# Fitting a minibinder to a four-helix bundle

A helical surface that mixes greasy side chains with charged ones poses a chemical problem. A binder must cover the nonpolar patches while giving a partner to any charge it shields from water. The target here, a four-helix bundle protein from Bdellovibrio sp. 28-41-41, presents such a surface to an 82-residue minibinder. All structures and effects described come from computed assessments of the interface, and none from experiment.

Target sequence: MAFDGPFDVGRSAYRFFRFRFRTACGLRCGLVIAFGFWMLEKFDAYVVAKEFYQKCKRLELPGILQDQLHRATSSIALNLAEGSGKRTPADQRRFYSISYGSLRECQAILELEDINDPDLKILVNRLGAMLFKLSKKTETKT

Starting binder: PPSLLERRVRLYEDLYDALEAARSDDEFERVVERFAGPVQEIAREMLEAPNPDALGYKDPDLYARYRDIKARLAAAFDRRAR

The predicted pose of the binder on its target:
Amino acid sequence: MAFDGPFDVGRSAYRFFRFRFRTACGLRCGLVIAFGFWMLEKFDAYVVAKEFYQKCKRLELPGILQDQLHRATSSIALNLAEGSGKRTPADQRRFYSISYGSLRECQAILELEDINDPDLKILVNRLGAMLFKLSKKTETKT
Amino acid sequence: PPSLLERRVRLYEDLYDALEAARSDDEFERVVERFAGPVQEIAREMLEAPNPDALGYKDPDLYARYRDIKARLAAAFDRRAR
């Protein structure tokens, strides 16, 4: 699985601004911090997880597998949101790892049902790379 | 009409060009301040999109462009942070 590599524009922006605004606070710092947030990998992951969820929701599967897929796809987005709200990298990593596991569950269900939708394969690849990066990056500094 | 991701990529490309033209750290910071609103606006549109299926993440050429401009932006910020 190909990942984005070490370049994360949101983290690079936070590093630059932390050096230059360490002693200054207020509206200017808040605007700069919000700027870096929108460029973070976890923002893209959440957006793609929503797209994946909505596309999977339209699939026609046997009822048990439909329910399992619905739970697994929603789990990706919900655990991304939960992890993003955690204070420590270790807590964040835990939830991002759950999201990654849920994506693997989705892949298994789609493979069992021989779903060969090329759009779903692309979304799984995109989301997998993002979730892997998120779970490994927070892991290195716990 | 361009997807939301394509609009985001174009904005990031404009941001990169402006950052590379900056000749001082103060000018660099003013570029970031200028782009903060538009960056937030597109992000909000993507979060609130009524049909997320057509955001642009599935387009392989567009996604490659997006990954490239993110890497170039990260490098630009890293160079200034030194």

Each variant carries two swaps in the binder and is compared with the baseline, the best design up to that point.

## Helix faces and the loop tyrosine

Variant 1, Arg8→Leu with Asp25→Gln, has much lower predicted affinity. In the baseline, Arg8 on the first helix lies against the target's Phe43 and forms a salt bridge with its Asp44, while Asp25 makes no lasting contact. The variant cannot be placed reliably on the target. A plausible cause is that leucine supplies hydrocarbon but no charge to pair with the aspartate.

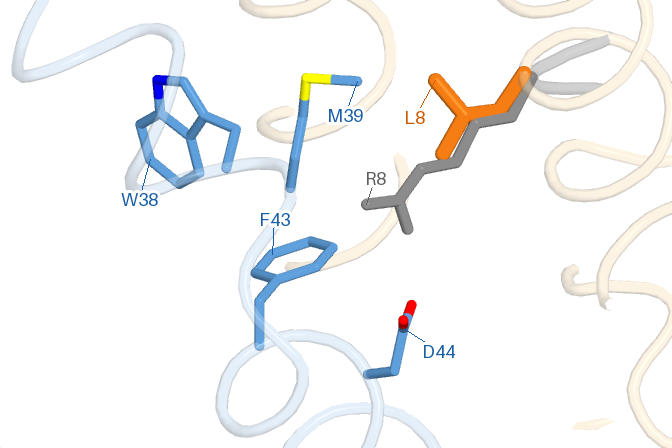
Arg8→Leu, overlaid on the baseline pose near target Phe43 and Asp44, with the old side chain gray, the new one orange and target residues blue. Only one of the repeated predictions is pictured each time, with dashes for its possible hydrogen bonds; only those that persist from model to model count as bonds in the text.

Variant 2 combines Arg8→Glu with Glu29→Asp and is predicted to impair binding severely. No dependable pose emerges. Glutamate would bring a negative charge toward target Asp44, and the shorter aspartate on the second helix may struggle to keep Glu29's salt bridge to target Arg20.

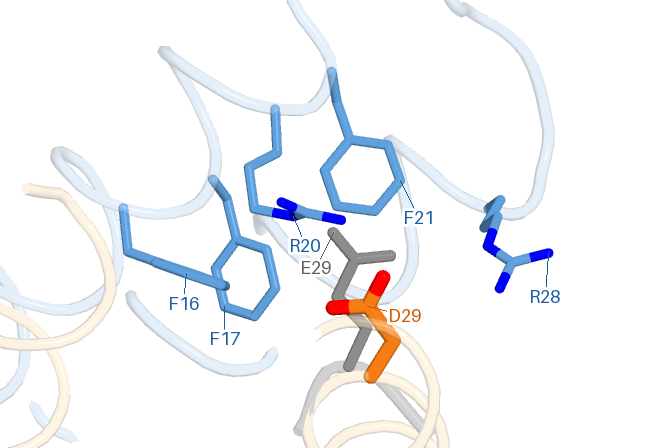
Glu29→Asp, overlaid on the baseline pose near target Arg20 and Phe21.

With Leu47→Ile and Tyr57→Phe, variant 3 has far lower predicted affinity. The binder shifts, and Ile47 keeps target Phe43 but loses Tyr46. In the loop after the second helix, Phe57 still rests on the target's Val47, Val48 and Met130, but lacks the hydroxyl that hydrogen-bonded to Asp44. Either loss could be responsible.

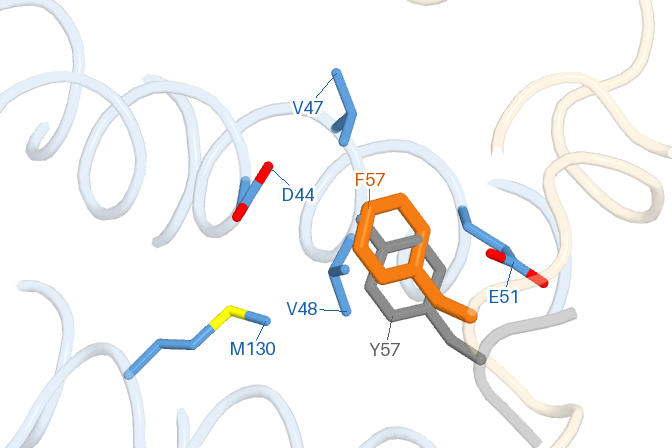
Tyr57→Phe among target Asp44, Val47, Val48 and Met130.

Variant 4, Leu15→Phe plus Tyr57→Gln, is also predicted to impair binding greatly. Its position on the target is uncertain. Glutamine can form hydrogen bonds but cannot reproduce the ring's broad packing, and a larger residue at 15 may crowd target Phe35, which the leucine touches.

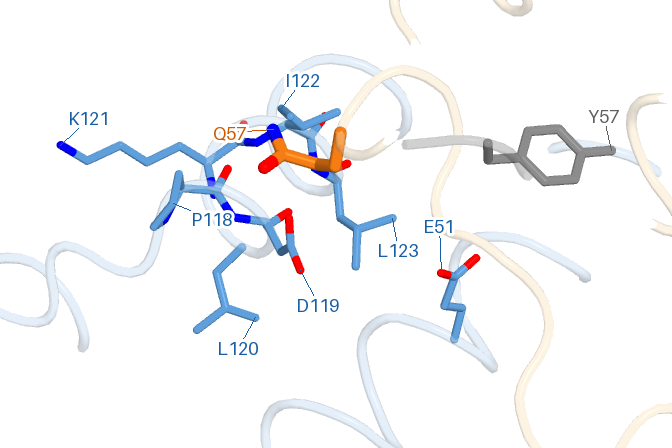
Tyr57→Gln, overlaid on the baseline pose near target Glu51, Asp119 and Ile122.

## Peripheral and packed positions

Asn51→Asp and Arg67→Gln, in variant 5, leave predicted affinity about the same. Neither position, in the loop or on the third helix, holds a steady contact before or after. The pose moves, but the pair offers no advantage and is not kept.

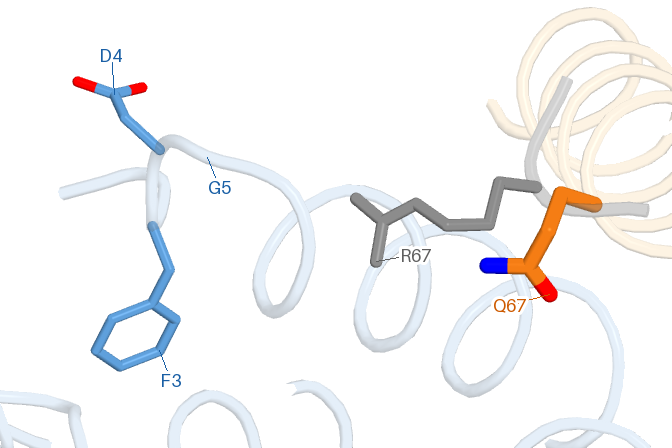
Arg67→Gln with target Phe3, Asp4 and Gly5.

Variant 6 pairs Ala43→Ile with Asp78→Glu, and predicted affinity is much lower. The binder's Ala43 sits against target Phe43, and Asp78 hydrogen-bonds to target Ser12. The variant has no reliable pose, but branched isoleucine may be too bulky for a space that suits a methyl group.

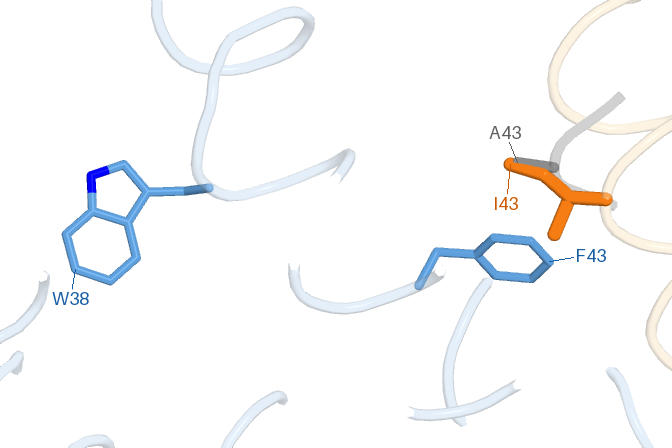
Ala43→Ile beside target Trp38 and Phe43.

In variant 7, Phe28→Tyr and Gln40→Leu are predicted to impair binding strongly. The pose becomes doubtful, although Phe28 has no steady contact in the baseline and Gln40 only grazes target Ala34. The contacts do not explain this result.

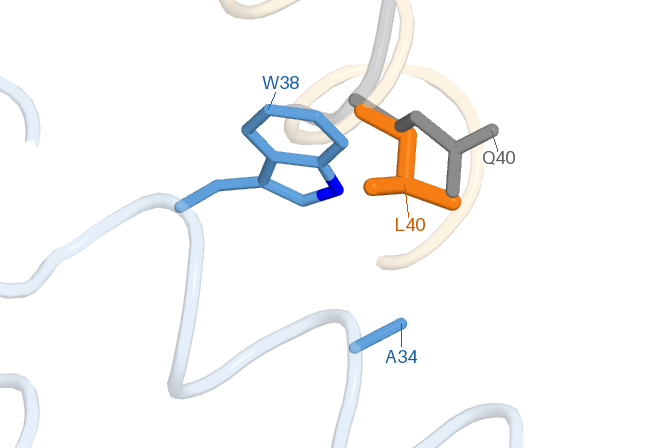
Gln40→Leu, overlaid on the baseline pose near target Ala34 and Trp38.

Leu15→Trp with Tyr57→Ser gives variant 8 far lower predicted affinity. Again no credible pose is found. Serine retains a hydroxyl but lacks tyrosine's reach and its cover for the target's valines, while tryptophan adds considerable bulk near target Phe35.

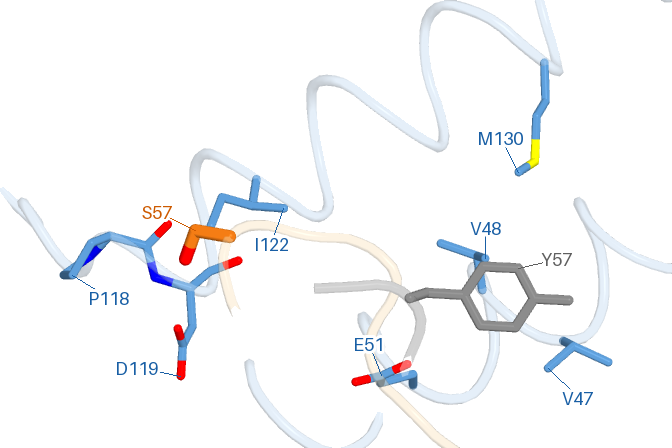
Tyr57→Ser, overlaid on the baseline pose near target Val47, Val48 and Met130.

Variant 9, Lys70→Arg with Ala71→Leu, is predicted to impair binding heavily. On the third helix, Lys70 forms salt bridges to target Glu41 and Asp44, while Ala71 has no regular partner. Keeping the positive charge does not secure a pose, perhaps because one or both larger side chains fit poorly.

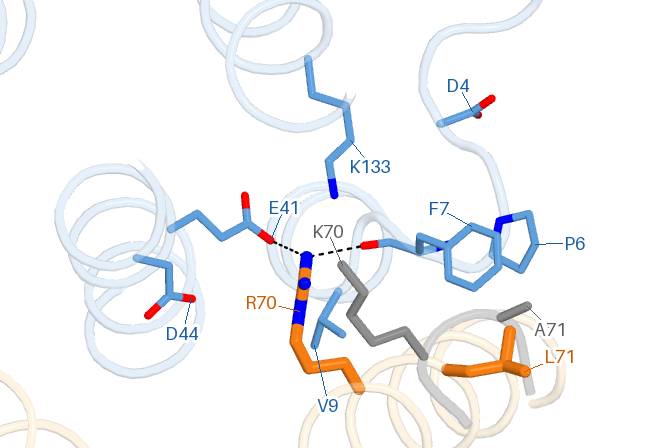
Lys70→Arg and Ala71→Leu with target Phe7, Glu41 and Asp44.

Predicted affinity is much lower for variant 10, Gln40→Tyr plus Leu73→Arg. The binder cannot be positioned with confidence. Neither original residue contributes much contact, so the cause is unclear; the swaps might disturb the binder's own helix packing.

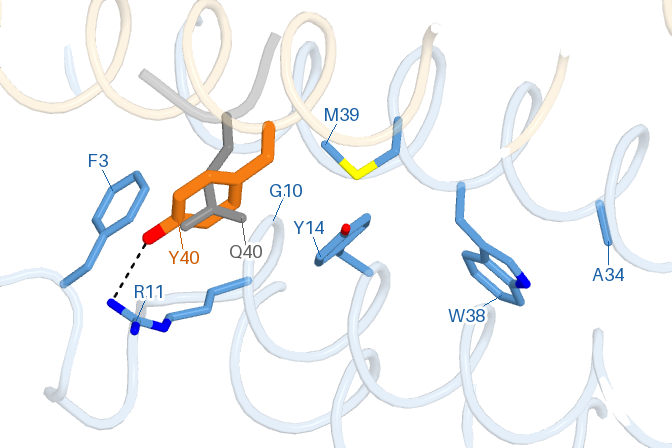
Gln40→Tyr near target Tyr14, Ala34 and Trp38.

## The loop and the start of the third helix

Variant 11 introduces Lys58→Ala and Pro60→Asn, and its predicted affinity is higher. Ala58 gives up the lysine's salt bridge to target Glu51 and its contact with Ile122, but still touches Asp119 and Leu123. Where Pro60 only brushed target Arg126, Asn60 hydrogen-bonds to it and also meets Ile122.

The binder resettles, gaining backbone hydrogen bonds to target Lys50 and a hydrogen bond from its Asn51 to target Arg58, while losing the links from Tyr57 to target Met130 and from Lys70 to target Glu41. The new polar contacts may outweigh these losses, though neither swap can be credited alone. This variant becomes the baseline.

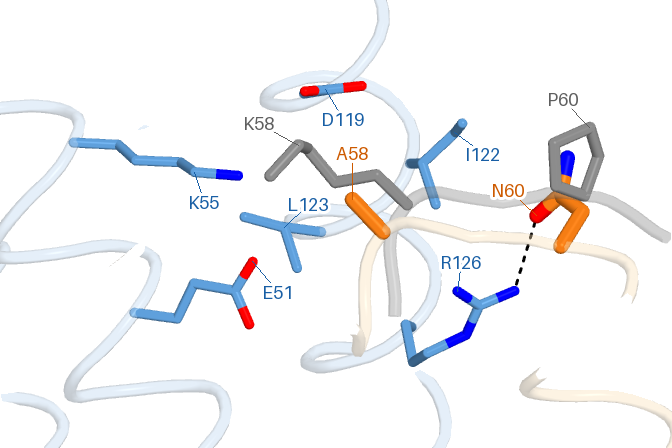
Lys58→Ala and Pro60→Asn with target Glu51, Asp119, Ile122, Leu123 and Arg126.

Variant 12, Pro52→Trp with Tyr66→His, is predicted to impair binding sharply. The binder adopts a different pose. Pro52 had nestled against the target's Glu51, Gln54, Lys55 and Arg58, whereas tryptophan lies on Val47, Lys50 and Glu51. The shorter His66 only skims target Asp44, losing the tyrosine's hydrogen bond.

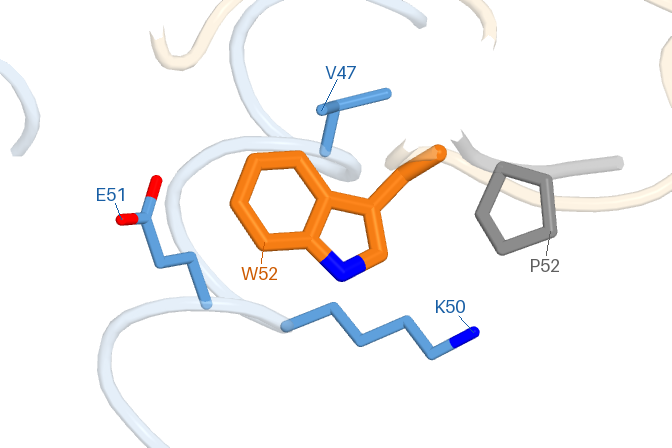
Pro52→Trp near target Val47, Lys50 and Glu51, with the old binder overlaid on the new pose.

For variant 13, Pro52→Asn and Leu55→Ile, predicted affinity is lower. Ile55 preserves the leucine's contacts with target Val47 and Glu51, but Asn52 finds no stable partner, and a backbone hydrogen bond to target Lys50 disappears. Proline's compact, rigid ring probably both packs well and shapes the loop.

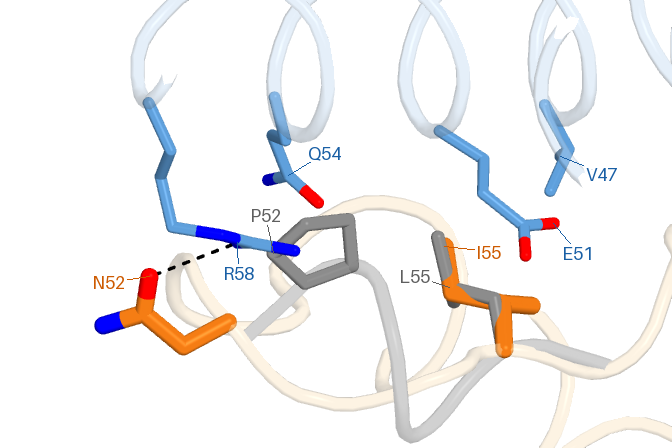
Pro52→Asn and Leu55→Ile near target Val47, Glu51, Gln54 and Arg58, with the old binder overlaid on the new pose.

## Nonpolar patches and basic side chains

Tyr12→Glu with Asn51→Asp, in variant 14, is predicted to impair binding drastically. No trustworthy pose remains. Tyr12 on the first helix lies against target Leu40, a poor neighbour for a carboxylate. It is the likelier cause, since Asp51 appears without penalty in variant 5.

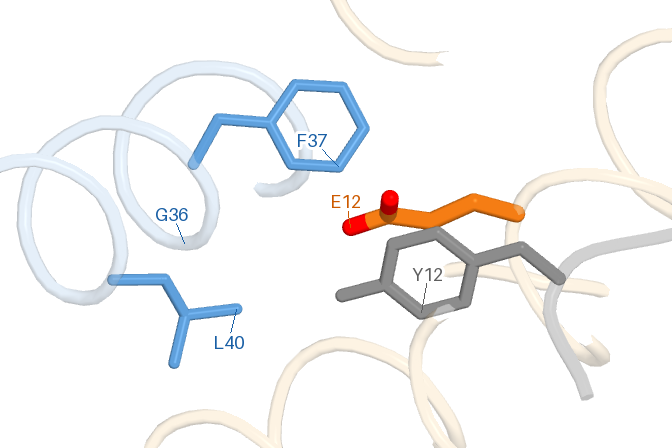
Tyr12→Glu beside target Gly36, Phe37 and Leu40.

Variant 15 carries Ala36→Ser and Leu47→Met, with predicted affinity essentially unchanged. Position 36 loses only a glancing contact with target Val32. Flexible Met47 no longer meets target Phe7 but, unlike isoleucine, keeps both Phe43 and Tyr46. The baseline stays.

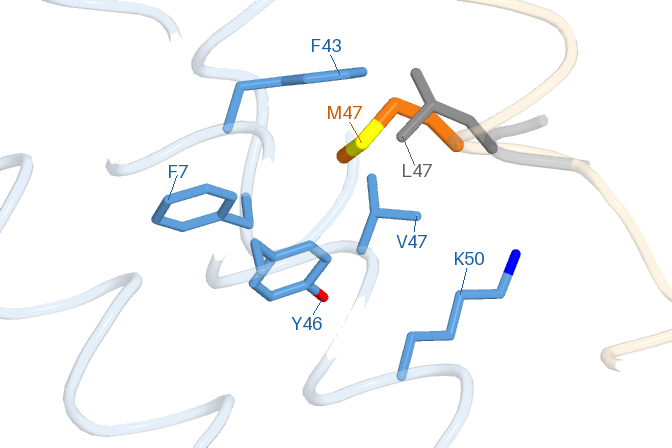
Leu47→Met with target Phe7, Phe43, Tyr46 and Lys50.

Variant 16, Asn51→Asp with Leu62→Val, is predicted to improve binding. The hydrogen bond from position 51 to target Arg58 becomes a salt bridge, while position 62 stays clear of the target. The charge pair is a reasonable explanation, although the pose shifts and valine could act indirectly. In variant 5, before the loop is altered at 58 and 60, the same aspartate finds no partner, so its value seems to depend on context. Both swaps enter the baseline.

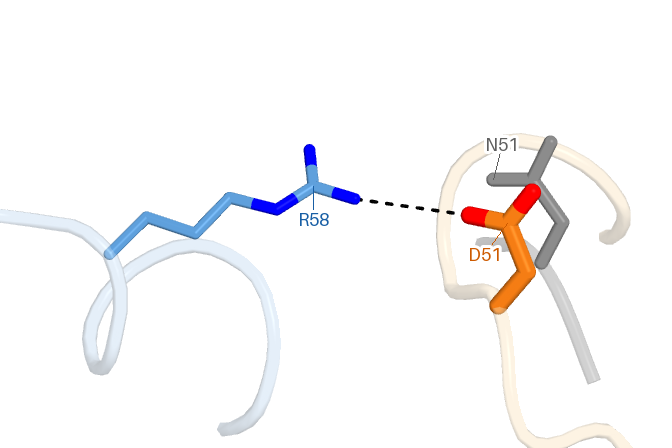
Asn51→Asp beside target Arg58.

## The binder's tail and loop edge

Asp78→Glu and Arg80→Pro make little difference to predicted affinity in variant 17. Glu78 just reaches target Ile33, and Pro80 abandons the arginine's contact with target Phe17. As the binder shifts, its Asp25 pairs with target Arg28 and its Leu73 meets Phe37, possibly compensating. Neither swap is retained.

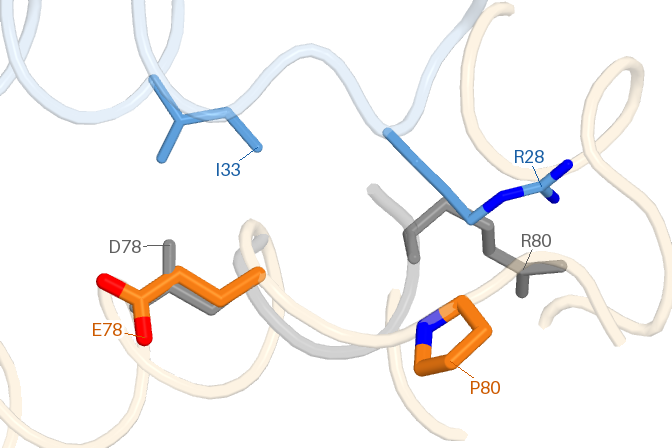
Asp78→Glu and Arg80→Pro near target Arg28 and Ile33, with the old binder overlaid on the new pose.

Variant 18, Asp53→Phe with Arg80→Leu, also has about the same predicted affinity. Phe53 lies along target Lys55 and Arg58, and Leu80 trades target Phe17 for Leu27. Both loop salt bridges to Arg58 vanish, but new packing on target Leu31 and Phe35 may help offset them. The baseline is unchanged.

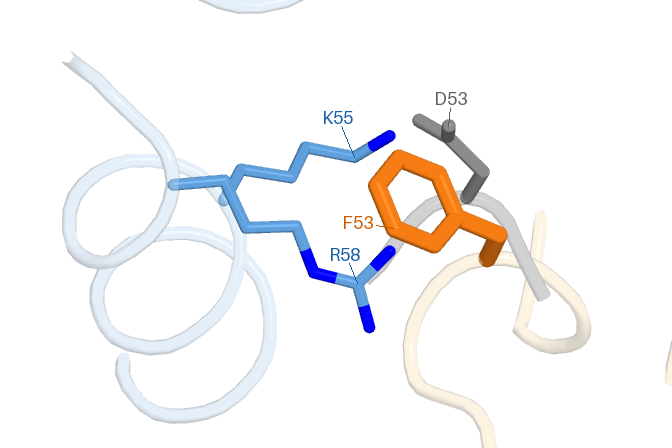
Asp53→Phe beside target Lys55 and Arg58.

Leu47→Ile with Pro52→Lys lowers predicted affinity in variant 19. Isoleucine again loses target Tyr46, and Lys52 keeps none of the proline's contacts. The salt bridges to target Arg58 also break, perhaps because the loop changes shape or its added positive charge is unwelcome there.

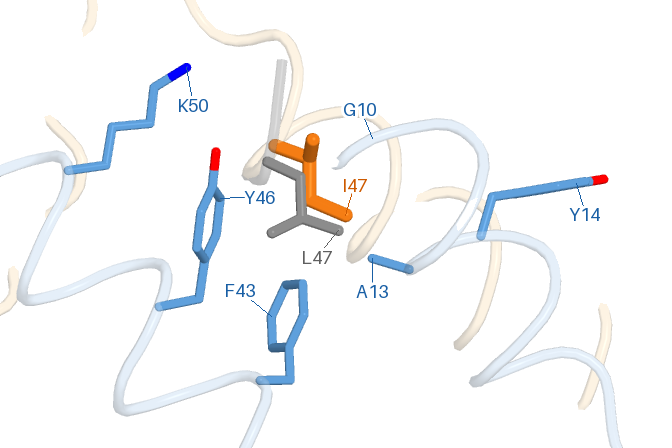
Leu47→Ile near target Phe43, Tyr46 and Lys50, with the old binder overlaid on the new pose.

## What the target asks of a binder

The best design is variant 16, carrying Lys58→Ala, Pro60→Asn, Asn51→Asp and Leu62→Val. Its interface is modelled with confidence, and its predicted affinity is far higher than the starting binder's.

Final binder: PPSLLERRVRLYEDLYDALEAARSDDEFERVVERFAGPVQEIAREMLEAPDPDALGYADNDVYARYRDIKARLAAAFDRRAR

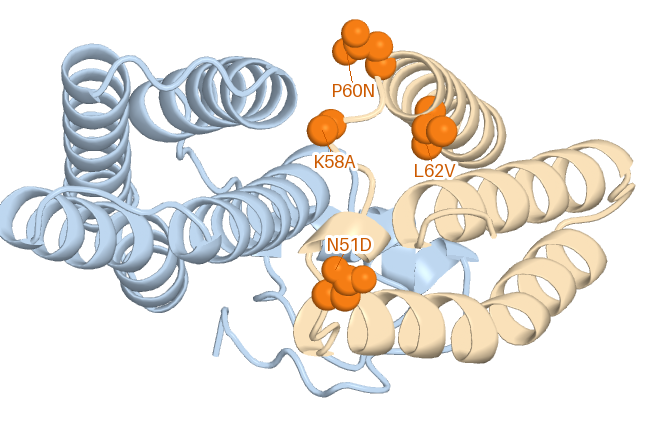
The whole final complex, with the target pale blue, the binder pale orange and side chains that differ from the start as orange spheres.

Because swaps come in pairs, preferences at single positions are inferences. The predictions favor surrounding target Asp44 with positive charges and hydroxyls, supplied by the binder's Arg8, Lys70, Tyr57 and Tyr66. Tyr57 also covers target Val47 and Val48. The target's Phe43 and Tyr46 appear best served by a small alanine at binder position 43 and leucine or methionine at 47.

Around the loop, the predictions favor proline at 52, a small residue at 58 together with asparagine at 60 for target Arg126, and aspartate at 51 facing target Arg58. Position 53 can offer either an acid or an aromatic ring, and the binder's tail tolerates some change.

The predictions argue against removing the partners of target Asp44, replacing Pro52, enlarging Leu15 or Ala43, putting isoleucine at 47, or placing a charge at 12 against target Leu40.